Nanobody binder to the molybdopterin synthase catalytic subunit: mutation notes

The target was the catalytic subunit of molybdopterin synthase, an enzyme that helps build the molybdenum cofactor. The sequence used may be only one domain of it.

Target sequence: MPPYSRTATRSPSCPRSQAADPGRYRMNADVRLLQSPLDASGELAAFTAAHRAAGGVVSFLGQVREGDGVEALELRHYGPLTEPAMRALGESVLERWSLEGLLILHRAGVMEPGDPIVLVAAAARHRRDAFAAADFAMDHLKSESWFWKREKADGAWRWIEPREQDYADIARWA

The site was a largely aromatic and apolar surface with a positive edge. Strands supplied R76, W148, W157, R158 and W159, a helix supplied L81, and loops supplied Y78 and S145. The binder was a nanobody of 114 residues, numbered sequentially along the chain, so positions do not follow a standard antibody scheme.

Starting binder: QVQLVESGGGLVQAEGSLRLSCLVSGDVPFNGIMGWYRQAPGKQREFVARILILGIIEYADSVRGRFTISKDNSKKTLYLQMGSLQPEDTAVYYCRLEAPDDYWGQGTQVTVSS

Computed backbone of the complex, before any changes:
Amino acid sequence: MPPYSRTATRSPSCPRSQAADPGRYRMNADVRLLQSPLDASGELAAFTAAHRAAGGVVSFLGQVREGDGVEALELRHYGPLTEPAMRALGESVLERWSLEGLLILHRAGVMEPGDPIVLVAAAARHRRDAFAAADFAMDHLKSESWFWKREKADGAWRWIEPREQDYADIARWA
Amino acid sequence: QVQLVESGGGLVQAEGSLRLSCLVSGDVPFNGIMGWYRQAPGKQREFVARILILGIIEYADSVRGRFTISKDNSKKTLYLQMGSLQPEDTAVYYCRLEAPDDYWGQGTQVTVSS
């Protein structure tokens, strides 16, 4: 058995070897890791305008919570892993559901209460697919160790460990 | 204050073994990306091994099959088990926390005699 790594399972029904960049021939996911403020309303407006054939669009906006004395949030990432993992998630979602479009935007860096962190949007002909796709994407984004989170309160930063509920949310997709 | 303290270096004969340890202290999450680097005299510091998220492990080609990286979360300690050592493995070995923040240890000398 080779060293532990993810094993490719099966190819999509379309010819997989015909392009230098396979993502250019598929329904693409727009997956970006942002180092600057996320313009959530602008991004969602552009997404809906680009997918007018979809009967439904489902989106989730995550933002920095106000309250509990939180002054700031910082999300750190690891470039060699974080962005490739986000792209792989987008591909997984497209393989599981019939979508007209998929948007996964996640910000890193220092943010203030009220700032957008993540925007997921799924466009589909059938609302069931759009809801399931968005829900799946968010469960995996929240639970994966692709980001390290710390919060500033009382002038001091503290690292925040992942919650047990995040792992339970992923298990339901098994 | 975050500190990484290496230990376990020393002089060993070719084909011998050593186990390096790196004790991590301070306010950091120990689920970070940690690794070992080395620097031989007159050479640039080079990657040796690292543990990524979800237990994924990477090795430099020059040490694959001879070195094993591991960690003990309860002791906040990263290890490098080095086997089949050769004179070319002679270097100062550094522990590194690569993410979420970047910290280096001060290094421990490993010398492999022929």
């Amino acid at each position: 058995m080779p060293p532990y790594s993810r094993t490719a399972t099966r190819s999509p029904s379309c010819p997989r070897s015909q392009a230098a960049d396979p993502g250019r021939y598929r329904m693409n996911a727009d997956v970006r890791l942002l180092q600057s403020p996320l313009d959530a309303s602008g991004e969602l407006a552009a997404f809906t305008a680009a997918h007018r054939a979809a009967g439904g669009v489902v989106s989730f906006l995550g933002q920095v919570r106000e309250g509990d004395g939180v002054e700031a949030l910082e999300l750190r990432h690891y470039g060699p892993l974080t962005e490739p993992a986000m792209r792989a998630l987008g591909e997984s979602v497209l393989e599981r559901w019939s979508l007209e479009g998929l948007l996964i935007l996640h910000r890193a860096g220092v943010m203030e209460p009220g700032d957008p962190i993540v925007l997921v949007a799924a466009a589909a002909r059938h609302r069931r697919d759009a809801f399931a796709a968005a829900d799946f994407a968010m469960d995996h984004l929240k639970s994966e160790s692709w980001f390290w989170k710390r919060e500033k309160a009382d002038g001091a930063w503290r690292w925040i460990e992942p919650r047990e509920q995040d792992y339970a949310d992923i298990a339901r997709w098994a | 204050q975050v500190q990484l303290v290496e230990s376990g270096g020393g002089l060993v004969q070719a084909e011998g073994s050593l186990r390096l340890s790196c004790l991590v202290s301070g306010d950091v999450p120990f689920n970070g990306i940690m690794g070992w680097y080395r620097q031989a005299p007159g050479k640039q510091r080079e990657f040796v091994a690292r543990i990524l998220i979800l237990g994924i492990i990477e090795y430099a080609d020059s040490v694959r099959g001879r070195f094993t990286i591991s960690k003990d979360n309860s002791k906040k300690t990263l290890y490098l088990q080095m086997g089949s050592l050769q004179p070319e493995d002679t270097a100062v070995y550094y522990c590194r926390l690569e993410a979420p923040d970047d910290y280096w240890g001060q290094g421990t000398q490993v010398t492999v005699s022929s």

In the starting model, CDR1 set P29 against W148 and W159, hydrogen-bonded N31 to W148, and laid I33 on Y78 and W148. In CDR2, L52 met L81, while I53 covered L81, S145, W146 and W148. In CDR3, E98 hydrogen-bonded to Y78, A99 touched Y78 and W148, P100 sat among R76, W148 and W159, and D101 formed a salt bridge with R76.

Structures and outcomes alike were computed, not measured: every effect on binding was judged from how a structure prediction model rated the interface. Each mutant was compared with the reference, meaning the best design so far, which at first was the starting binder.

The first mutant carried P to V at position 29 in CDR1 and E to L at position 98 in CDR3. With both in place, the binder was predicted to underperform the reference by a wide margin, and the reference stayed. P29 had rested on W148 and W159 of the target, and E98 had hydrogen-bonded to Y78. Leucine cannot make a side-chain hydrogen bond, which may have contributed, but neither new residue was placed reliably, so the two mutations could not be separated.

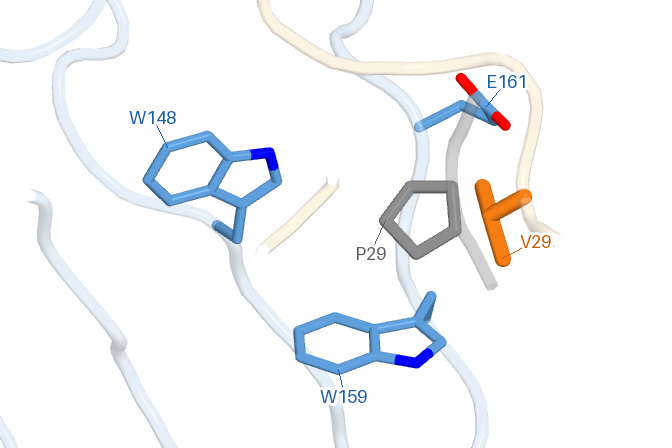
Close-up of P to V at position 29, with the old side chain gray, the new one orange, and target residues W148, W159 and E161 blue. The close-ups each come from a single predicted structure, whose polar contacts are dashed; only those that persist from model to model count as bonds in the text.

The next mutant combined G to A at position 32 in CDR1 with L to R at position 52 in CDR2. Binding to the target was predicted, tentatively, to be unchanged, and the reference was kept. A32 grazed W148 much as G32 had. L52 had lain against the target's L81, whereas R52 made only marginal contact there, as might be expected of a charged side chain beside an apolar one. N31 gained packing against W148, which may have offset that loss.

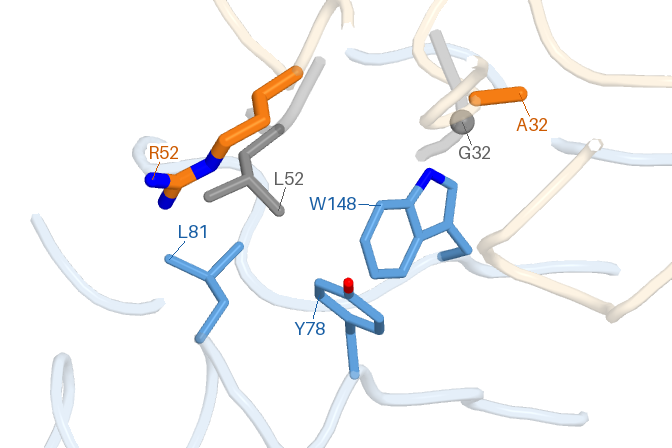
Close-up of L to R at position 52 and G to A at position 32, with target residues Y78, L81 and W148.

Another mutant paired G to L at position 32 with P to I at position 100 in CDR3. As far as binding the target went, the pair was predicted to be strongly detrimental, so the reference did not change. G32 had only brushed W148. P100 had done much more, packing on R76, W148 and W159 while its backbone hydrogen-bonded to R76. Neither replacement had a dependable position in the model. Leucine's added bulk at 32 may have been hard to fit, but the contacts could not show which mutation mattered.

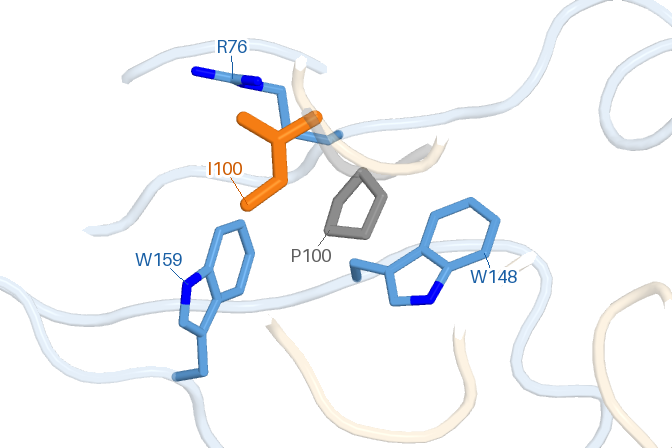
Close-up of P to I at position 100, with target residues R76, W148 and W159.

I to P at position 53 in CDR2 was then tried with D to G at position 101 in CDR3. The predicted affinity was at parity with the reference, which remained in use. I53 had covered L81, S145, W146 and W148 of the target; P53 kept only L81 and S145. D101 had formed a salt bridge with R76, and G101, having no side chain to offer, was left with slight contact. Fewer contacts without a predicted loss was a result the model did not explain.

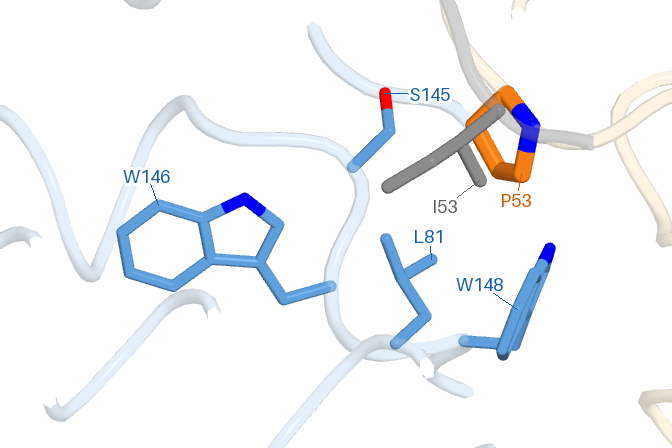
Close-up of I to P at position 53, with target residues L81, S145, W146 and W148.

The following mutant had I to V at position 33 in CDR1 and D to S at position 101. What the pair did to predicted binding was strengthen it, by a clear but not large step, and this mutant became the reference. V33 still packed on Y78 and W148, being smaller than isoleucine but equally apolar. S101 replaced the salt bridge to R76 with a hydrogen bond. The gain belonged to the pair, and the contacts did not reveal its source.

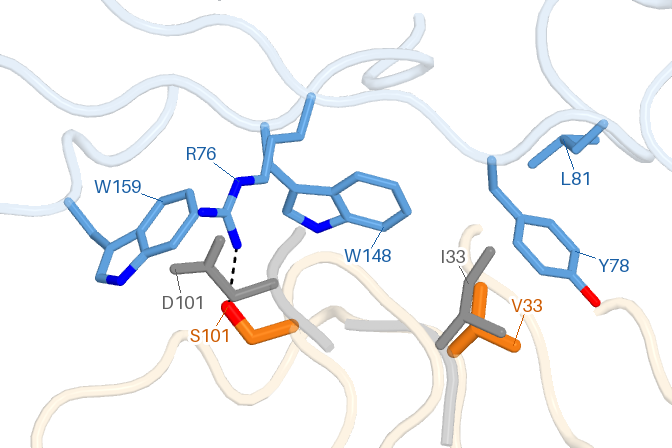
Close-up of I to V at position 33 and D to S at position 101, with target residues R76, Y78, L81, W148 and W159.

On that background, a mutant took L to V at position 52 and G to N at position 55, both in CDR2. With these in place, the binder was predicted to outperform the reference, again by a clear step, and it took over that role. L52 had been packing on Y78 and L81 of the target, and V52 held both with a smaller apolar side chain. Position 55 had no steady target contact before or after, so any part N55 played was not visible at the interface.

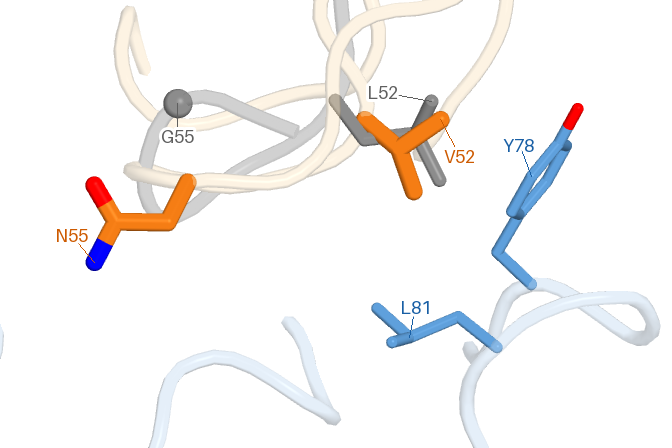
Close-up of L to V at position 52 and G to N at position 55, with target residues Y78 and L81.

I to P at position 53 came up again, this time with L to G at position 54. Binding to the target was predicted, tentatively, to be improved, and the mutant was adopted as the reference. I53 had by now been touching only L81; P53 touched both L81 and W148. Position 54 faced no steady partner on the target in either version. The extra contact with W148 may have helped, though a contribution from G54 could not be excluded.

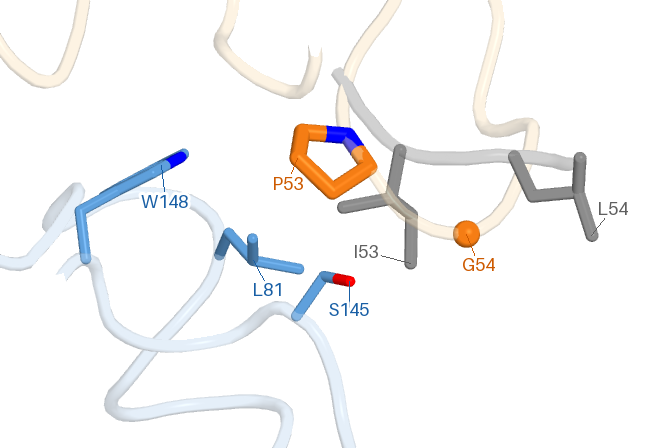
Close-up of I to P at position 53 and L to G at position 54, with target residues L81, S145 and W148.

Further along CDR2, a mutant changed I to Y at position 56 and I to L at position 57. As far as binding went, the predicted effect was neutral, and the reference was retained. I56 had barely reached L81, while Y56 packed on P2, Y4 and L81 of the target. L57 came near T7, where I57 had touched nothing steadily, and V52 added packing on Y4. These new contacts near the start of the target chain did not translate into a predicted gain.

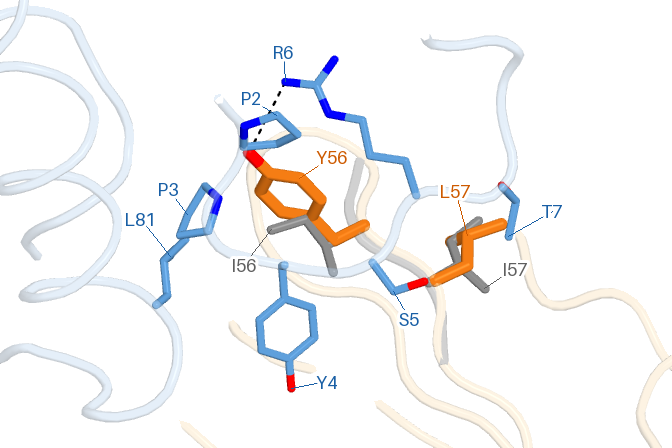
Close-up of I to Y at position 56 and I to L at position 57, with the old binder laid onto the new pose and target residues P2, P3, Y4, S5, R6, T7 and L81.

Next came D to N at position 27 in CDR1 with P to R at position 100. The predicted affinity showed a large loss, and the reference stood. D27 had sat lightly beside W157, R158 and W159, and P100 had kept its place among R76, W148 and W159. The modelled positions of N27 and R100 were too uncertain to read. Arginine would have brought a positive charge close to the target's R76, a plausible but unproven source of trouble.

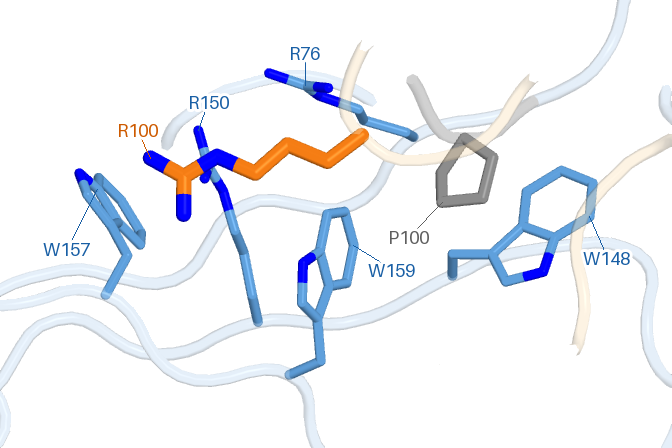
Close-up of P to R at position 100, with the variant laid onto the earlier design's pose and target residues R76, W148, R150, W157 and W159.

One mutant joined D to G at position 27 with V to S at position 33. What this did to predicted binding was weaken it severely, and the reference was unchanged. G27 kept only a slight touch on W159. V33 had packed on Y78 and W148, but S33 held no steady contact, in keeping with a small polar side chain replacing an apolar one. Nearby, N31 lost its backbone hydrogen bond to W148, V52 left L81 and A99 left Y78, while P53 picked up Y78.

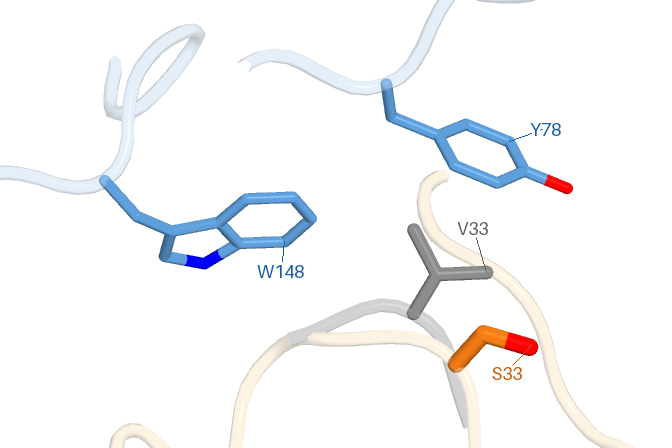
Close-up of V to S at position 33, with target residues Y78 and W148.

V to G at position 28 in CDR1 was combined with P to N at position 100. With both in place, the binder was predicted to fall far short of the reference, which was kept. V28 had only skirted W159, whereas P100 had packed on R76, W148 and W159. The new residues could not be located with any assurance. Asparagine gives up proline's apolar surface, which may have suited the tryptophans poorly, but V28G remained a possible contributor.

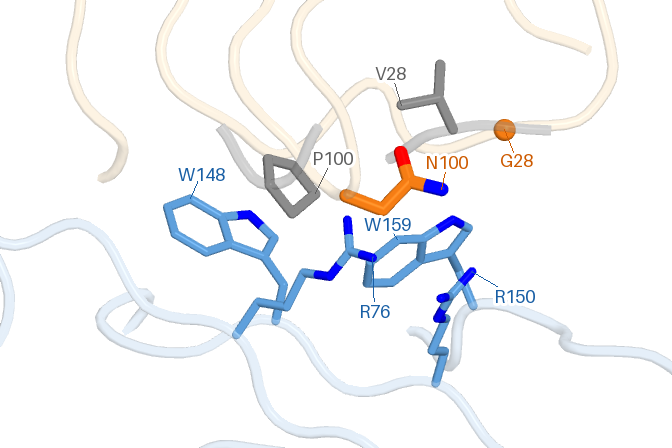
Close-up of P to N at position 100 and V to G at position 28, with the variant laid onto the earlier design's pose and target residues R76, W148, R150 and W159.

Another mutant brought G to E at position 32 together with V to R at position 52. Binding to the target was predicted, tentatively, to be much reduced, so the reference was not replaced. R52 kept packing on Y78 and hydrogen-bonded to the backbone of P80, but lost the L81 contact that V52 had made. E32 still only skimmed W148. F30 gained a backbone hydrogen bond to W148 and packing on E161, while N31 lost a hydrogen bond to W148. The new polar contacts evidently did not compensate in the model.

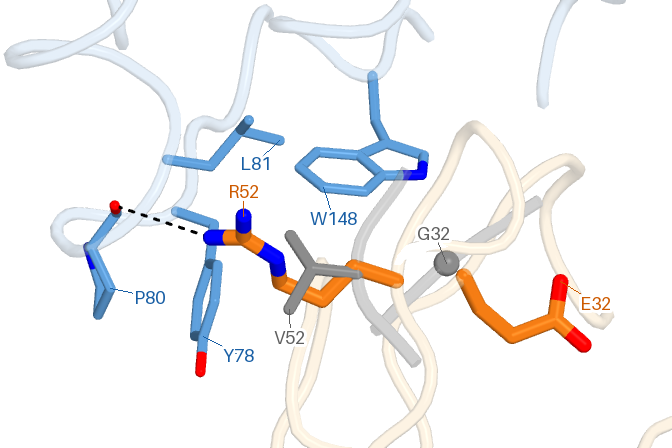
Close-up of V to R at position 52 and G to E at position 32, with target residues Y78, P80, L81 and W148.

In CDR1, P to F at position 29 was tested alongside V to K at position 33. As far as binding the target went, the pair was predicted to be highly detrimental, and the reference carried on. P29 had packed on W148 and W159, and V33 on Y78 and W148. No trustworthy placement emerged for either new side chain. Lysine's charge was probably a poor match for V33's aromatic surroundings, though the larger F29 might have been equally responsible.

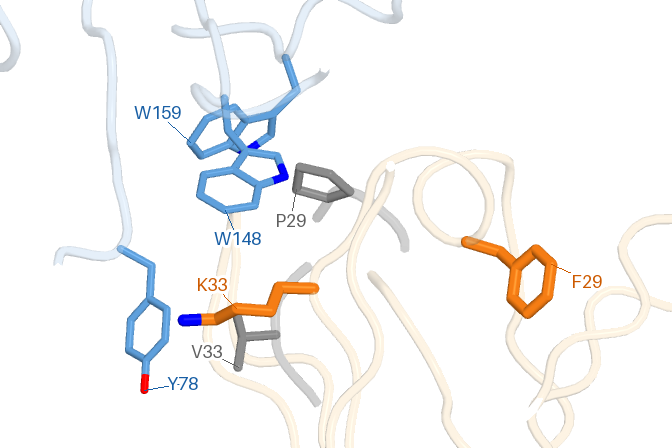
Close-up of V to K at position 33 and P to F at position 29, with target residues Y78, W148 and W159.

P to L at position 53 was introduced with A to G at position 99 in CDR3. The predicted affinity showed a large loss, and the reference held. P53 had touched L81 and W148, and A99 had touched Y78 and W148. Glycine removes the small apolar side chain of A99, which may have cost some packing, but the new interface was too poorly defined to confirm that or to separate it from the change at 53.

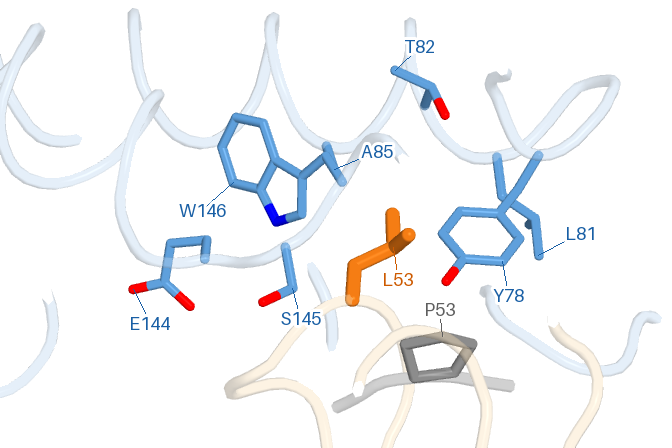
Close-up of P to L at position 53, with target residues Y78, L81, T82, A85, E144, S145 and W146.

A CDR2 mutant carried R to Y at position 50 and P to I at position 53. What the two did to predicted binding was weaken it greatly, leaving the reference as it was. I53 packed on S145 and W148 but no longer on L81. Y50 moved from the edge of Y78 to M1, V52 lost Y78, and E98 gained both packing and a hydrogen bond there. The contacts had been rearranged as a group, so the loss could not be assigned to one mutation.

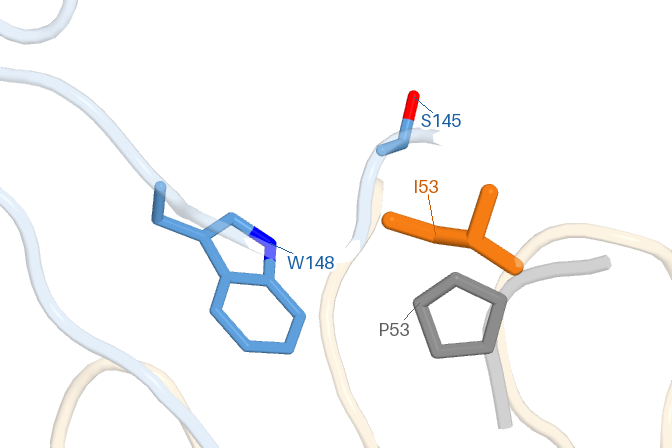
Close-up of P to I at position 53, with the old binder laid onto the new pose and target residues S145 and W148.

D to Y at position 27 was then paired with S to N at position 101. With these in place, the binder was predicted to underperform the reference by a clear but not large margin, and the reference was kept. Y27 packed on R158 and W159 and hydrogen-bonded to the backbone of W159, more contact than D27 had made. N101 preserved the hydrogen bond to R76. The contacts alone did not explain the loss; removing D27's negative charge near R158 was one possible reason.

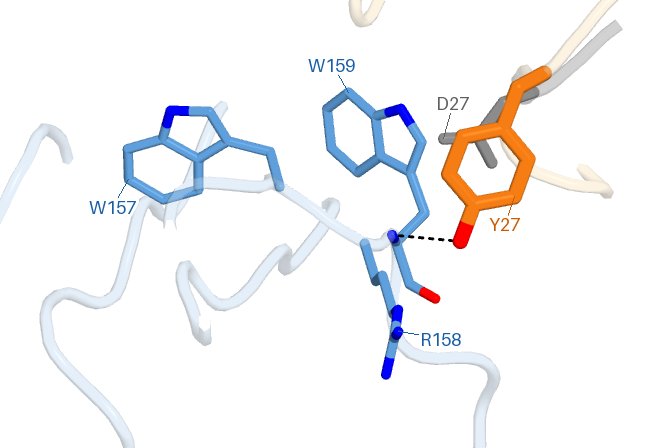
Close-up of D to Y at position 27, with target residues W157, R158 and W159.

The mutant after that had P to V at position 100 and S to R at position 101. Binding to the target was predicted, tentatively, to be greatly reduced, and the reference was not displaced. P100 had packed on R76, W148 and W159, and S101 had hydrogen-bonded to R76. Neither V100 nor R101 settled into a position that could be trusted. R101 would have placed like charges near each other at R76, a likely handicap, although the loss of P100 could also have contributed.

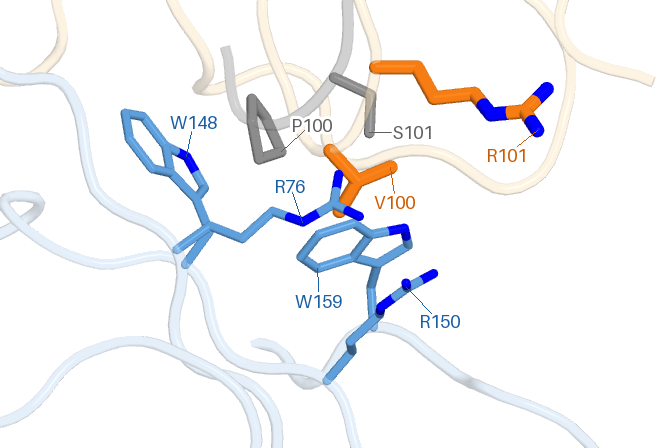
Close-up of P to V at position 100 and S to R at position 101, with the variant laid onto the earlier design's pose and target residues R76, W148, R150 and W159.

The overall best was therefore the mutant that introduced P53 and G54. Relative to the starting binder it carried V33, V52, P53, G54, N55 and S101, and it was predicted to bind far better, with moderate confidence in the modelled interface.

Final binder: QVQLVESGGGLVQAEGSLRLSCLVSGDVPFNGVMGWYRQAPGKQREFVARIVPGNIIEYADSVRGRFTISKDNSKKTLYLQMGSLQPEDTAVYYCRLEAPSDYWGQGTQVTVSS

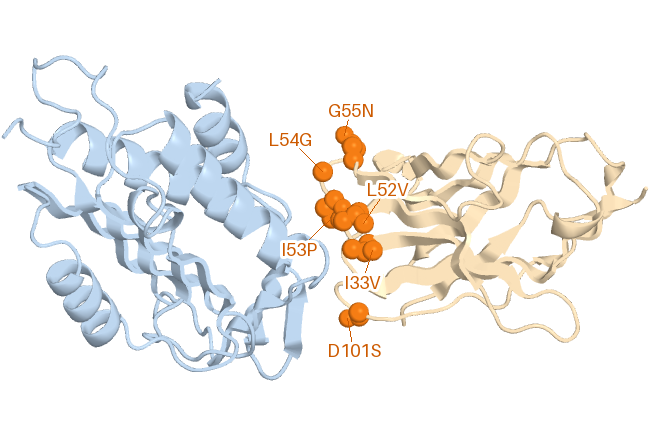
The whole final complex, with the target pale blue, the binder pale orange, and the side chains that differ from the start shown as orange spheres.

Overall, the predictions favored a compact, mostly apolar binder surface against the target's W148, W159, Y78 and L81, with a small polar group facing R76. P100 and P29 carried much of that surface. Isoleucine, arginine, asparagine and valine at 100 all came with large predicted losses, as did valine and phenylalanine at 29, though always alongside a second mutation. Keeping both prolines was the favored choice. N31, which hydrogen-bonded to W148, was never mutated, so its importance was inferred only from its contacts.

At 33, a medium-sized apolar side chain was favored: valine appeared in an improved pair, while serine and lysine appeared in strongly losing ones. Valine also looked suitable at 52. Arginine there was tolerated in one pairing but not in another, so it was a risk more than a proven fault. Proline at 53 was neutral in one pair and part of a gain in another, and replacing it with leucine or isoleucine accompanied large losses. A99 was best left alone on the limited evidence of one paired mutation.

At 101, serine was the favored partner for R76. Glycine was tolerated in an earlier background, asparagine came with a loss despite keeping the hydrogen bond, and arginine was best avoided for its charge. Every replacement of D27 accompanied a loss, which made its negative charge near R158 worth keeping. At 32, alanine was tolerated, while leucine and glutamate came with large losses, so a small residue was the safer choice. Finally, added contacts were not a reliable guide by themselves: the new contacts from position 56 brought no predicted gain, and those from Y27 came with a predicted loss.